The target is L-ectoine synthase from Nocardia, an enzyme that makes the protective solute ectoine, and the sequence shown may be just one domain of it. The site is a surface of beta strands and adjoining loops, faced by a 66-residue minibinder with three helices. All structures and binding outcomes here come from computation, not from measurement.

Target sequence: MIVRTIRDITGTDRQVDTDHWISKRIVLSDDDVGFSYHETTVAAGTETPLHYPDYIEAVWLIEGHGHLIDRDSETAHTLAPGTMYLLDGHERHTIIADTRLRMYCVFAPAVPPGSD

Starting binder: MAKELSDEEIIKLLVKEYEKRGINYADYLESLSKEYGDDPKASEHLQRLYEDFKRLYGDDFEKLKQ

Computed backbone of the complex, before any changes:
Amino acid sequence: MIVRTIRDITGTDRQVDTDHWISKRIVLSDDDVGFSYHETTVAAGTETPLHYPDYIEAVWLIEGHGHLIDRDSETAHTLAPGTMYLLDGHERHTIIADTRLRMYCVFAPAVPPGSD
Amino acid sequence: MAKELSDEEIIKLLVKEYEKRGINYADYLESLSKEYGDDPKASEHLQRLYEDFKRLYGDDFEKLKQ
């Protein structure tokens, strides 16, 4: 059994900061469970192009408003509290944070420590 | 890396999506700007989006809403 809080992770090597987002990694490949689990905060007013060709990602948006752009199909989806999306096709996508976003992310397979 | 979309291309995609849902994109921006007036990064971003939207659709955007 593993129990961690966001406070336990904050400021440790399980936190990865970029110009656009902060990821707090609750579960990583070191935990040997086959998936990763992250809290991600995206800075308001950012546009972040992303592509994870080796991972499936599920996202649950807890706080904020914005849009998800599927760059492969050139479609847009609204992000609001309670939105869930699943990138089961390894889609090239862009996250637009109209406000600060807070979300929970699952990756499969598990992300190694220090990765995006 | 995959091609990044321009600000204009993004707004066109968003307007297209909002039209499908019968929701006014400008009303979304105005409502959110009102709610997030205390957040300078969100406010500045939303104001820029609103100005870009008006530039692309001008006075005709009211007619498109109807």

At the start, the binder's helix 1 lies against the target's E47, H67, E74, A76, T78 and I96. Helix 2 meets the target's H65, H67, D98 and T99, and helix 3 reaches A44, G45 and D98. Each step mutates the binder and is compared with the best design so far.

The first step, Y36->L, replaces a helix 2 tyrosine that rests on the target's H65 and T99. Predicted binding is essentially unchanged, and the starting design stays. Leucine only grazes T99, while the binder's L13 picks up the target's I69, T75 and A76. The ring may be dispensable, or its loss may be offset by that packing.

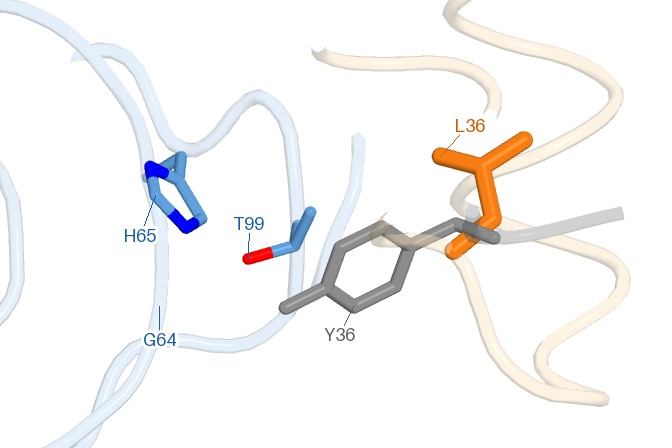
Y36->L beside the target's G64, H65 and T99, with the old side chain in gray, the new one in orange and target residues in blue. Dashes in these pictures mark polar contacts in a single prediction; the description keeps to bonds found in a majority of the models.

Next come L13->H and L49->H. The binder's L13 touches the target's E74, and its L49 only brushes the target's D98. The pair scores below the starting design and is dropped. H13 keeps the E74 contact and H49 donates or accepts a hydrogen bond at the target's E47. One possibility is that this bond does not repay the cost of making two hydrophobic positions polar.

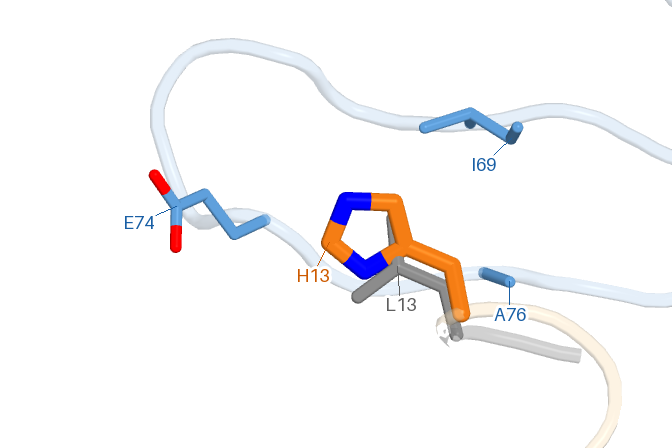
L13->H near the target's I69, E74 and A76.

The following step combines I10->F, at a residue nestled against the target's E47 and I96, with L46->K, at one touching the target's D98. Predicted affinity falls sharply, and neither is kept. The binder can no longer be placed reliably, so there are no new contacts to read. A rigid ring may crowd position 10, or lysine may unsettle helix 3.

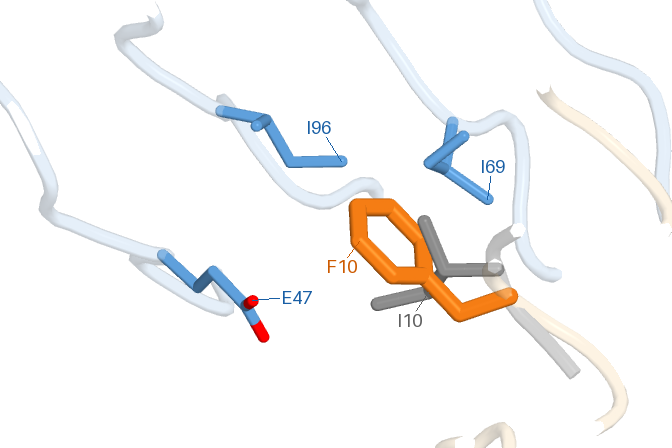
I10->F with the target's E47, I69 and I96.

R21->N and D39->S change an arginine hydrogen-bonded to the target's T78 and a loop aspartate at the fringe of the target's A44. The predicted effect is strongly negative, so both are discarded. N21 has no lasting contact with the target, and S39 remains marginal. Asparagine is a poor helix former, which could matter, but the two mutations cannot be separated.

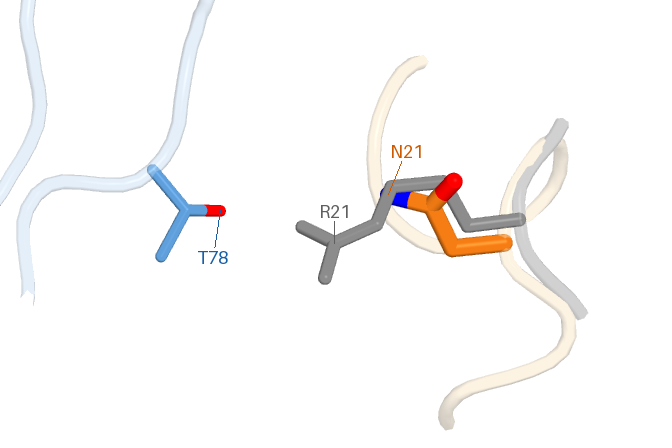
R21->N beside the target's T78.

Y28->N is tried alone. This helix 2 tyrosine lies against the target's H67 and D98 and hydrogen-bonds to D98. The mutation is predicted to diminish binding greatly and is rejected. Asparagine makes no persistent contact, and the binder's L32 also loses the target's T99. Tyrosine probably suits this spot because its ring supplies packing surface while carrying a hydroxyl far enough to reach the carboxylate.

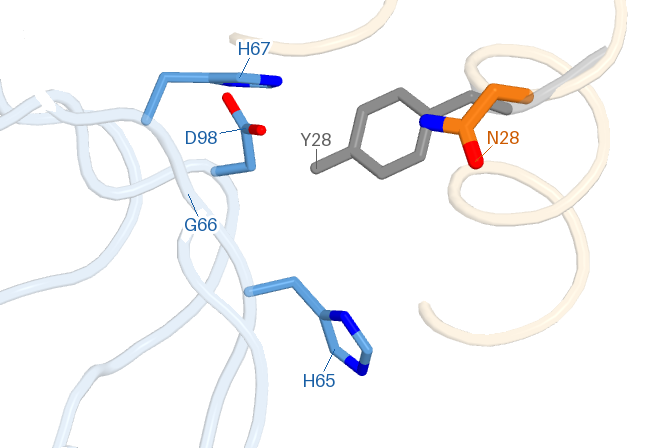
Y28->N among the target's H65, G66, H67 and D98.

Also on helix 2, Y25->H alters a residue that skims the target's H67, and L32->E one that sits against the target's H65 and T99. This variant scores far below the starting design and is set aside. No dependable binding pose emerges. Glutamate would replace a hydrophobic contact with a negative charge near the target's D98, a plausible penalty, although H25 may contribute.

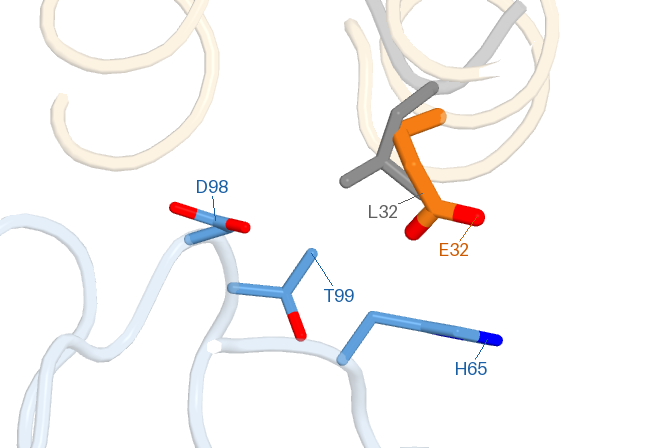
L32->E near the target's H65, D98 and T99.

F53->G removes a helix 3 side chain that has no regular contact with the target. It is predicted to boost binding, and this becomes the best design so far. Glycine does not engage the target either, so the contacts leave the gain unexplained. Removing the ring might let the helices settle differently, but glycine usually destabilizes helices, making this a poor basis for a general rule.

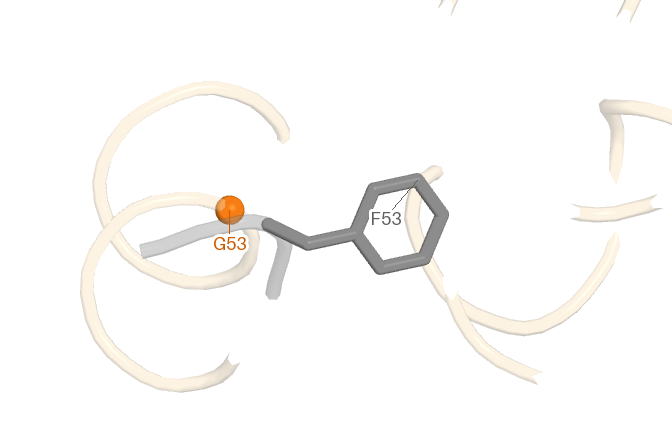
F53->G, with no target residue close enough to be drawn.

On that background come A2->S, L13->I and L32->Q. A2 lightly touches the target's R71 and R92, L13 now lies on its I69, E74 and T75, and L32 meets its H65 and T99. Predicted affinity falls, and the trio is not kept. S2 hydrogen-bonds to R71 and I13 adds the target's A76, but Q32 loses T99, and the binder's Y28 loses its packing against the target's D98. Weakened helix 2 contacts may outweigh the additions.

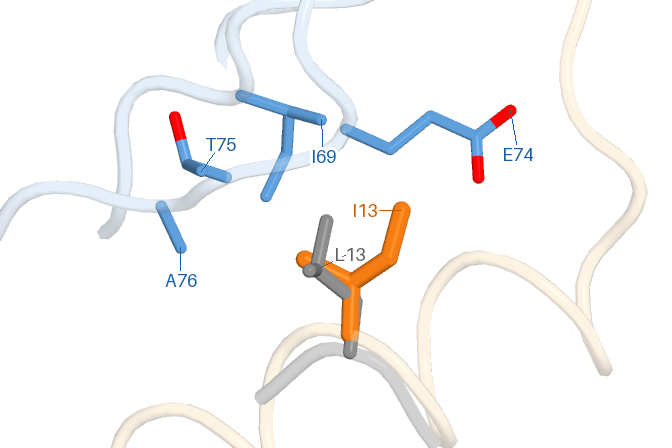
L13->I with the target's I69, E74, T75 and A76.

L13->I is then tried with E19->K and D52->T. The leucine touches the target's I69, E74 and T75, while the other two positions have no sustained target contact. The predicted effect is positive, and all three are carried forward. I13 keeps the same partners, and K19 and T52 stay off the interface. Elsewhere, the binder's L5 gains the target's I69, and its R48 forms a salt bridge with the target's E47. Removing the nearby D52 charge may free R48 for that pairing, though no single mutation can be credited. Isoleucine at 13 is evidently tolerated, which shifts suspicion for the previous result toward its companions.

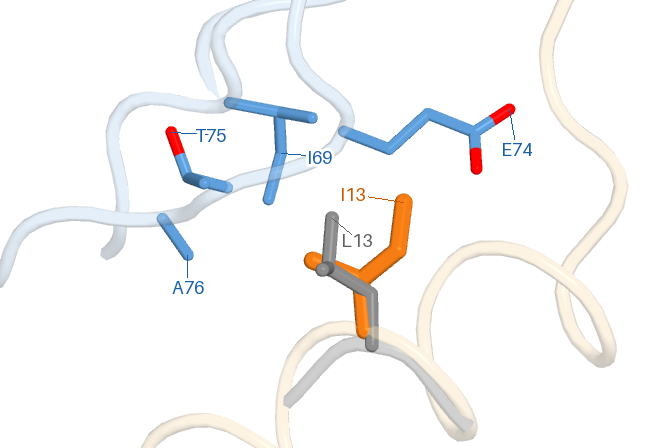
L13->I against the target's I69, E74, T75 and A76.

E4->Y changes a residue in the binder's N-terminal loop that leans on the target's P49. Predicted affinity holds steady, and E4 stays. Tyrosine retains P49 and adds the target's H20. Extra contact from a presumably flexible tail may be worth little.

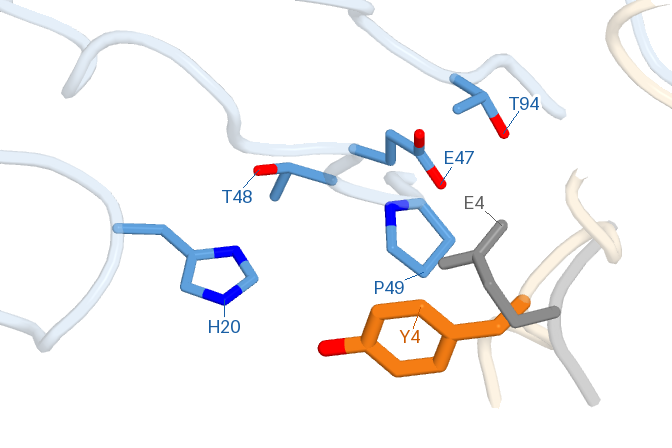
E4->Y near the target's H20, E47, T48, P49 and T94.

M1->Y and L46->N replace a terminal methionine with no fixed partner and the leucine touching the target's D98. The predicted effect is neutral, and neither is adopted. Y1 settles against the target's H20, T48 and P49 and hydrogen-bonds to its W21, whereas N46 comes away from the target. A gain and a loss may cancel, or both may be minor.

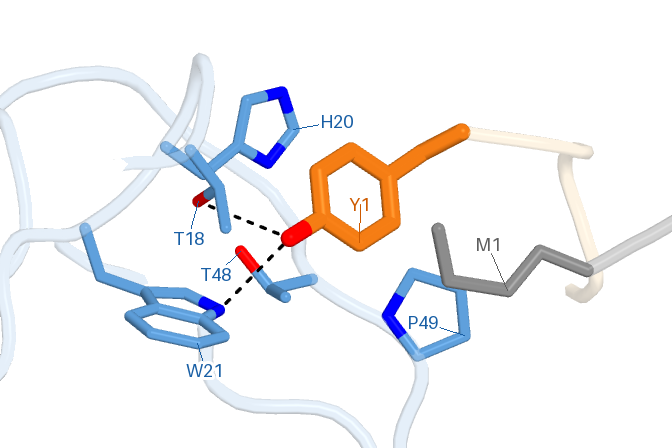
M1->Y near the target's T18, H20, W21, T48 and P49, with the old binder laid onto the new pose.

L14->E, Y28->Q and R48->N touch all three helices. L14 contacts the target's H67 and I69, Y28 engages its H67 and D98, and R48 pairs with its E47. The combination scores far below the best design so far and is dropped. Its position on the target becomes uncertain. Losing Y28 could suffice, given the earlier asparagine result, but a hydrophobic contact and a salt bridge are also mutated away.

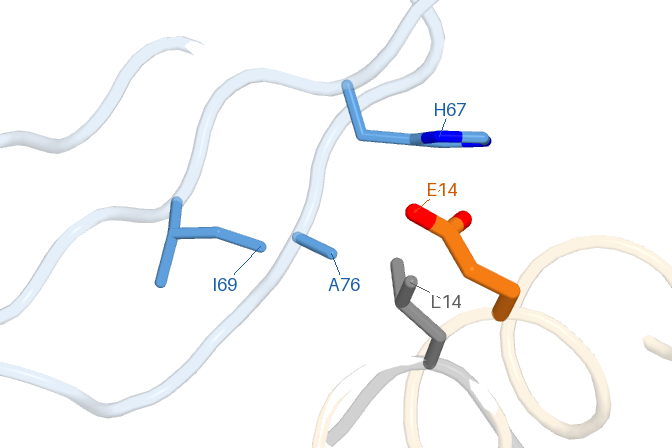
L14->E beside the target's H67, I69 and A76.

L5->F and L14->W enlarge two leucines, the first lying on the target's I69 and R71, the second on its H67 and I69. Predicted affinity falls steeply, so both leucines stay. F5 packs against the target's E47 and I69, with a backbone hydrogen bond to E47, and W14 adds the target's A76. However, the binder's I13 loses I69 and E74 on the target. The larger rings may be pushing helix 1 out of its seat.

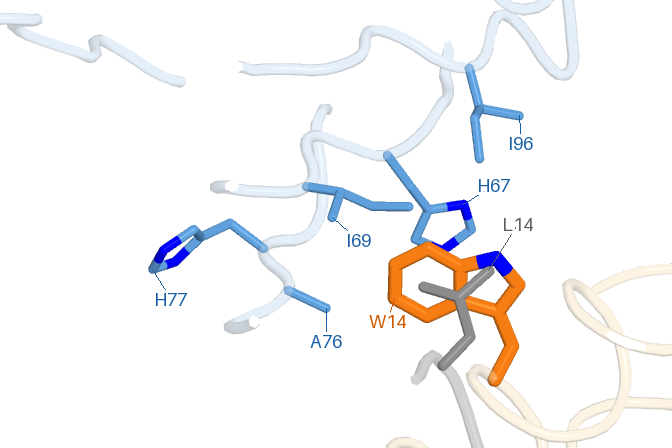
L14->W among the target's H67, I69, A76, H77 and I96.

K3->E and L14->V alter a loop lysine with no consistent target contact and the same leucine on the target's H67 and I69. Together they are predicted to boost binding, and both enter the best design so far. E3 takes over the target's P49 from the binder's E4, and V14 touches just H67. The binder's M1 now reaches the target's R71 and E74, while I13 trades E74 for A76. A smaller residue at 14 may let helix 1 sit more comfortably, or the rearranged tail may be responsible.

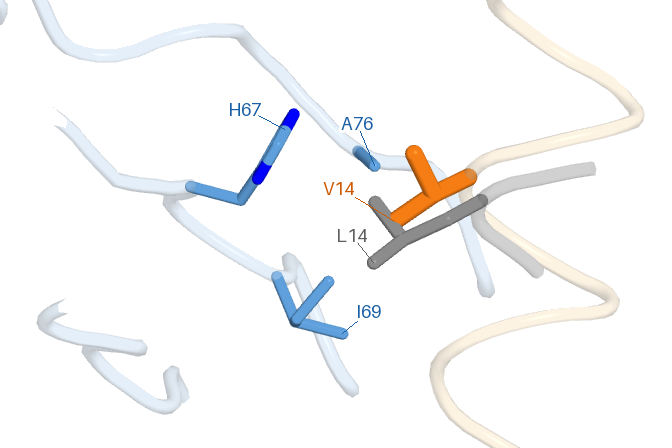
L14->V beside the target's H67, I69 and A76.

The next step makes A2->Q, Y36->N and H45->R. A2 grazes the target's R71, Y36 covers its H65 and T99, and H45 lies on its G45 and D98, hydrogen-bonding to D98. The set is predicted to diminish binding and is not retained. R45 forms salt bridges with the target's E47 and D98, but the binder's R48 loses its own bridge to E47. N36 scarcely reaches T99, and Q2 stays peripheral. The arginines may compete for one carboxylate, and reduced packing could add to the cost.

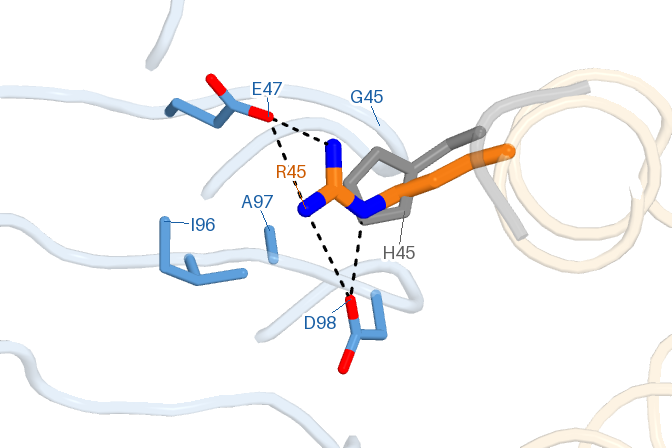
H45->R with the target's G45, E47, I96, A97 and D98.

I10->R, made alone, replaces the isoleucine against the target's E47 and I96. It scores below the best design so far, so isoleucine remains. Arginine keeps both contacts and adds a salt bridge to E47, while the binder's M1 loses the target's R71 and L5 loses its I69. The bridge probably fails to pay for putting a long, charged side chain where a compact hydrophobic one fits.

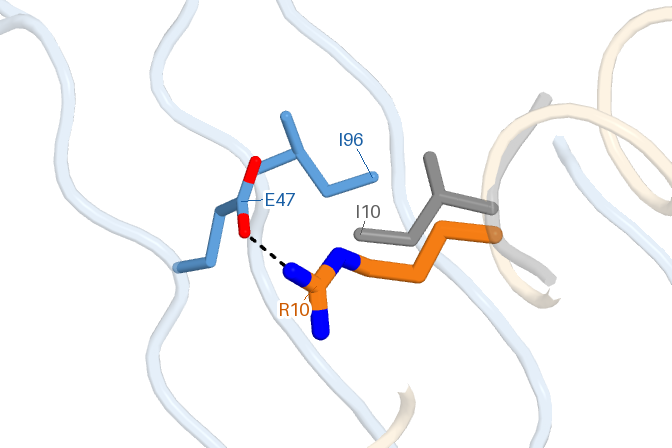
I10->R against the target's E47 and I96.

E17->Q and R21->Q change helix 1 residues that respectively touch the target's A76 and hydrogen-bond to its T78. Predicted binding barely moves, and the mutations are left out. Q17 preserves the A76 contact, but Q21 loses T78. That hydrogen bond therefore looks dispensable, and its loss alone is unlikely to explain the earlier drop with R21->N and D39->S.

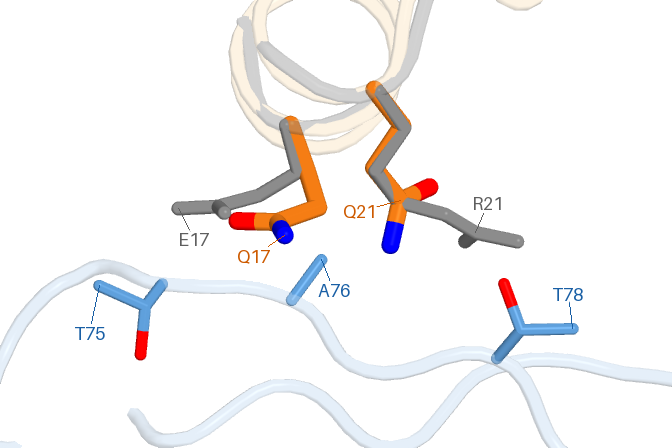
E17->Q and R21->Q near the target's T75, A76 and T78.

M1->Q, L32->H and A42->Y follow. M1 rests on the target's R71 and E74, L32 on its H65 and T99, and A42 only skirts its A44, D98 and T99. The predicted effect is strongly negative, and all are rejected. Q1 disengages and H32 keeps only H65. Y42 presses against D98 and T99, while the binder's K41 loses A44. The added bulk may displace helix 3, and a polar residue at 32 again accompanies a loss, though neither cause is isolated.

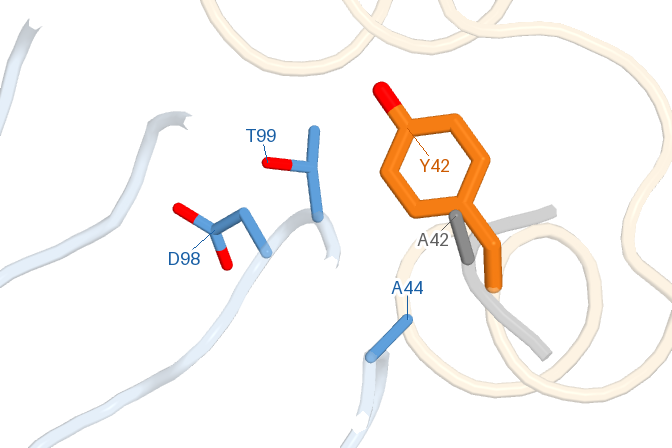
A42->Y beside the target's A44, D98 and T99.

The best design overall carries K3->E, L13->I, L14->V, E19->K, D52->T and F53->G. It scores far above the start, and its interface is predicted with confidence.

Final binder: MAEELSDEEIIKIVVKEYKKRGINYADYLESLSKEYGDDPKASEHLQRLYETGKRLYGDDFEKLKQ

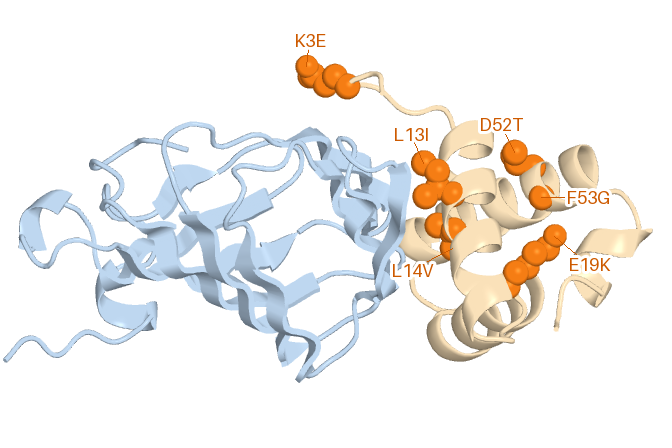
The final complex, with the target in pale blue, the binder in pale orange and side chains that differ from the start as orange spheres.

The predictions favor keeping the binder's Y28, with its ring against the target's H67 and its hydroxyl at the target's D98. They also favor compact hydrophobic side chains on helix 1: I10 against the target's E47 and I96, I13 over its I69, T75 and A76, and V14 at its H67. Leucine appears best at binder position 32, against the target's H65 and T99, although its replacements were only tried in combinations. The favored design also has Y18 hydrogen-bonded to the target's H67, H45 to its D98, and R48 paired with its E47, but their individual worth is untested.

Binder positions 4, 17, 21 and 36 tolerate some substitutions, and positions off the interface, such as 53, can still affect predicted affinity. The predictions argue against shortening Y28 and, less directly, against polar residues at 32 or large rings at 5, 10, 14 and 42. Further arginines directed at the target's E47 bring no predicted benefit, suggesting that this surface rewards a close fit more than added salt bridges.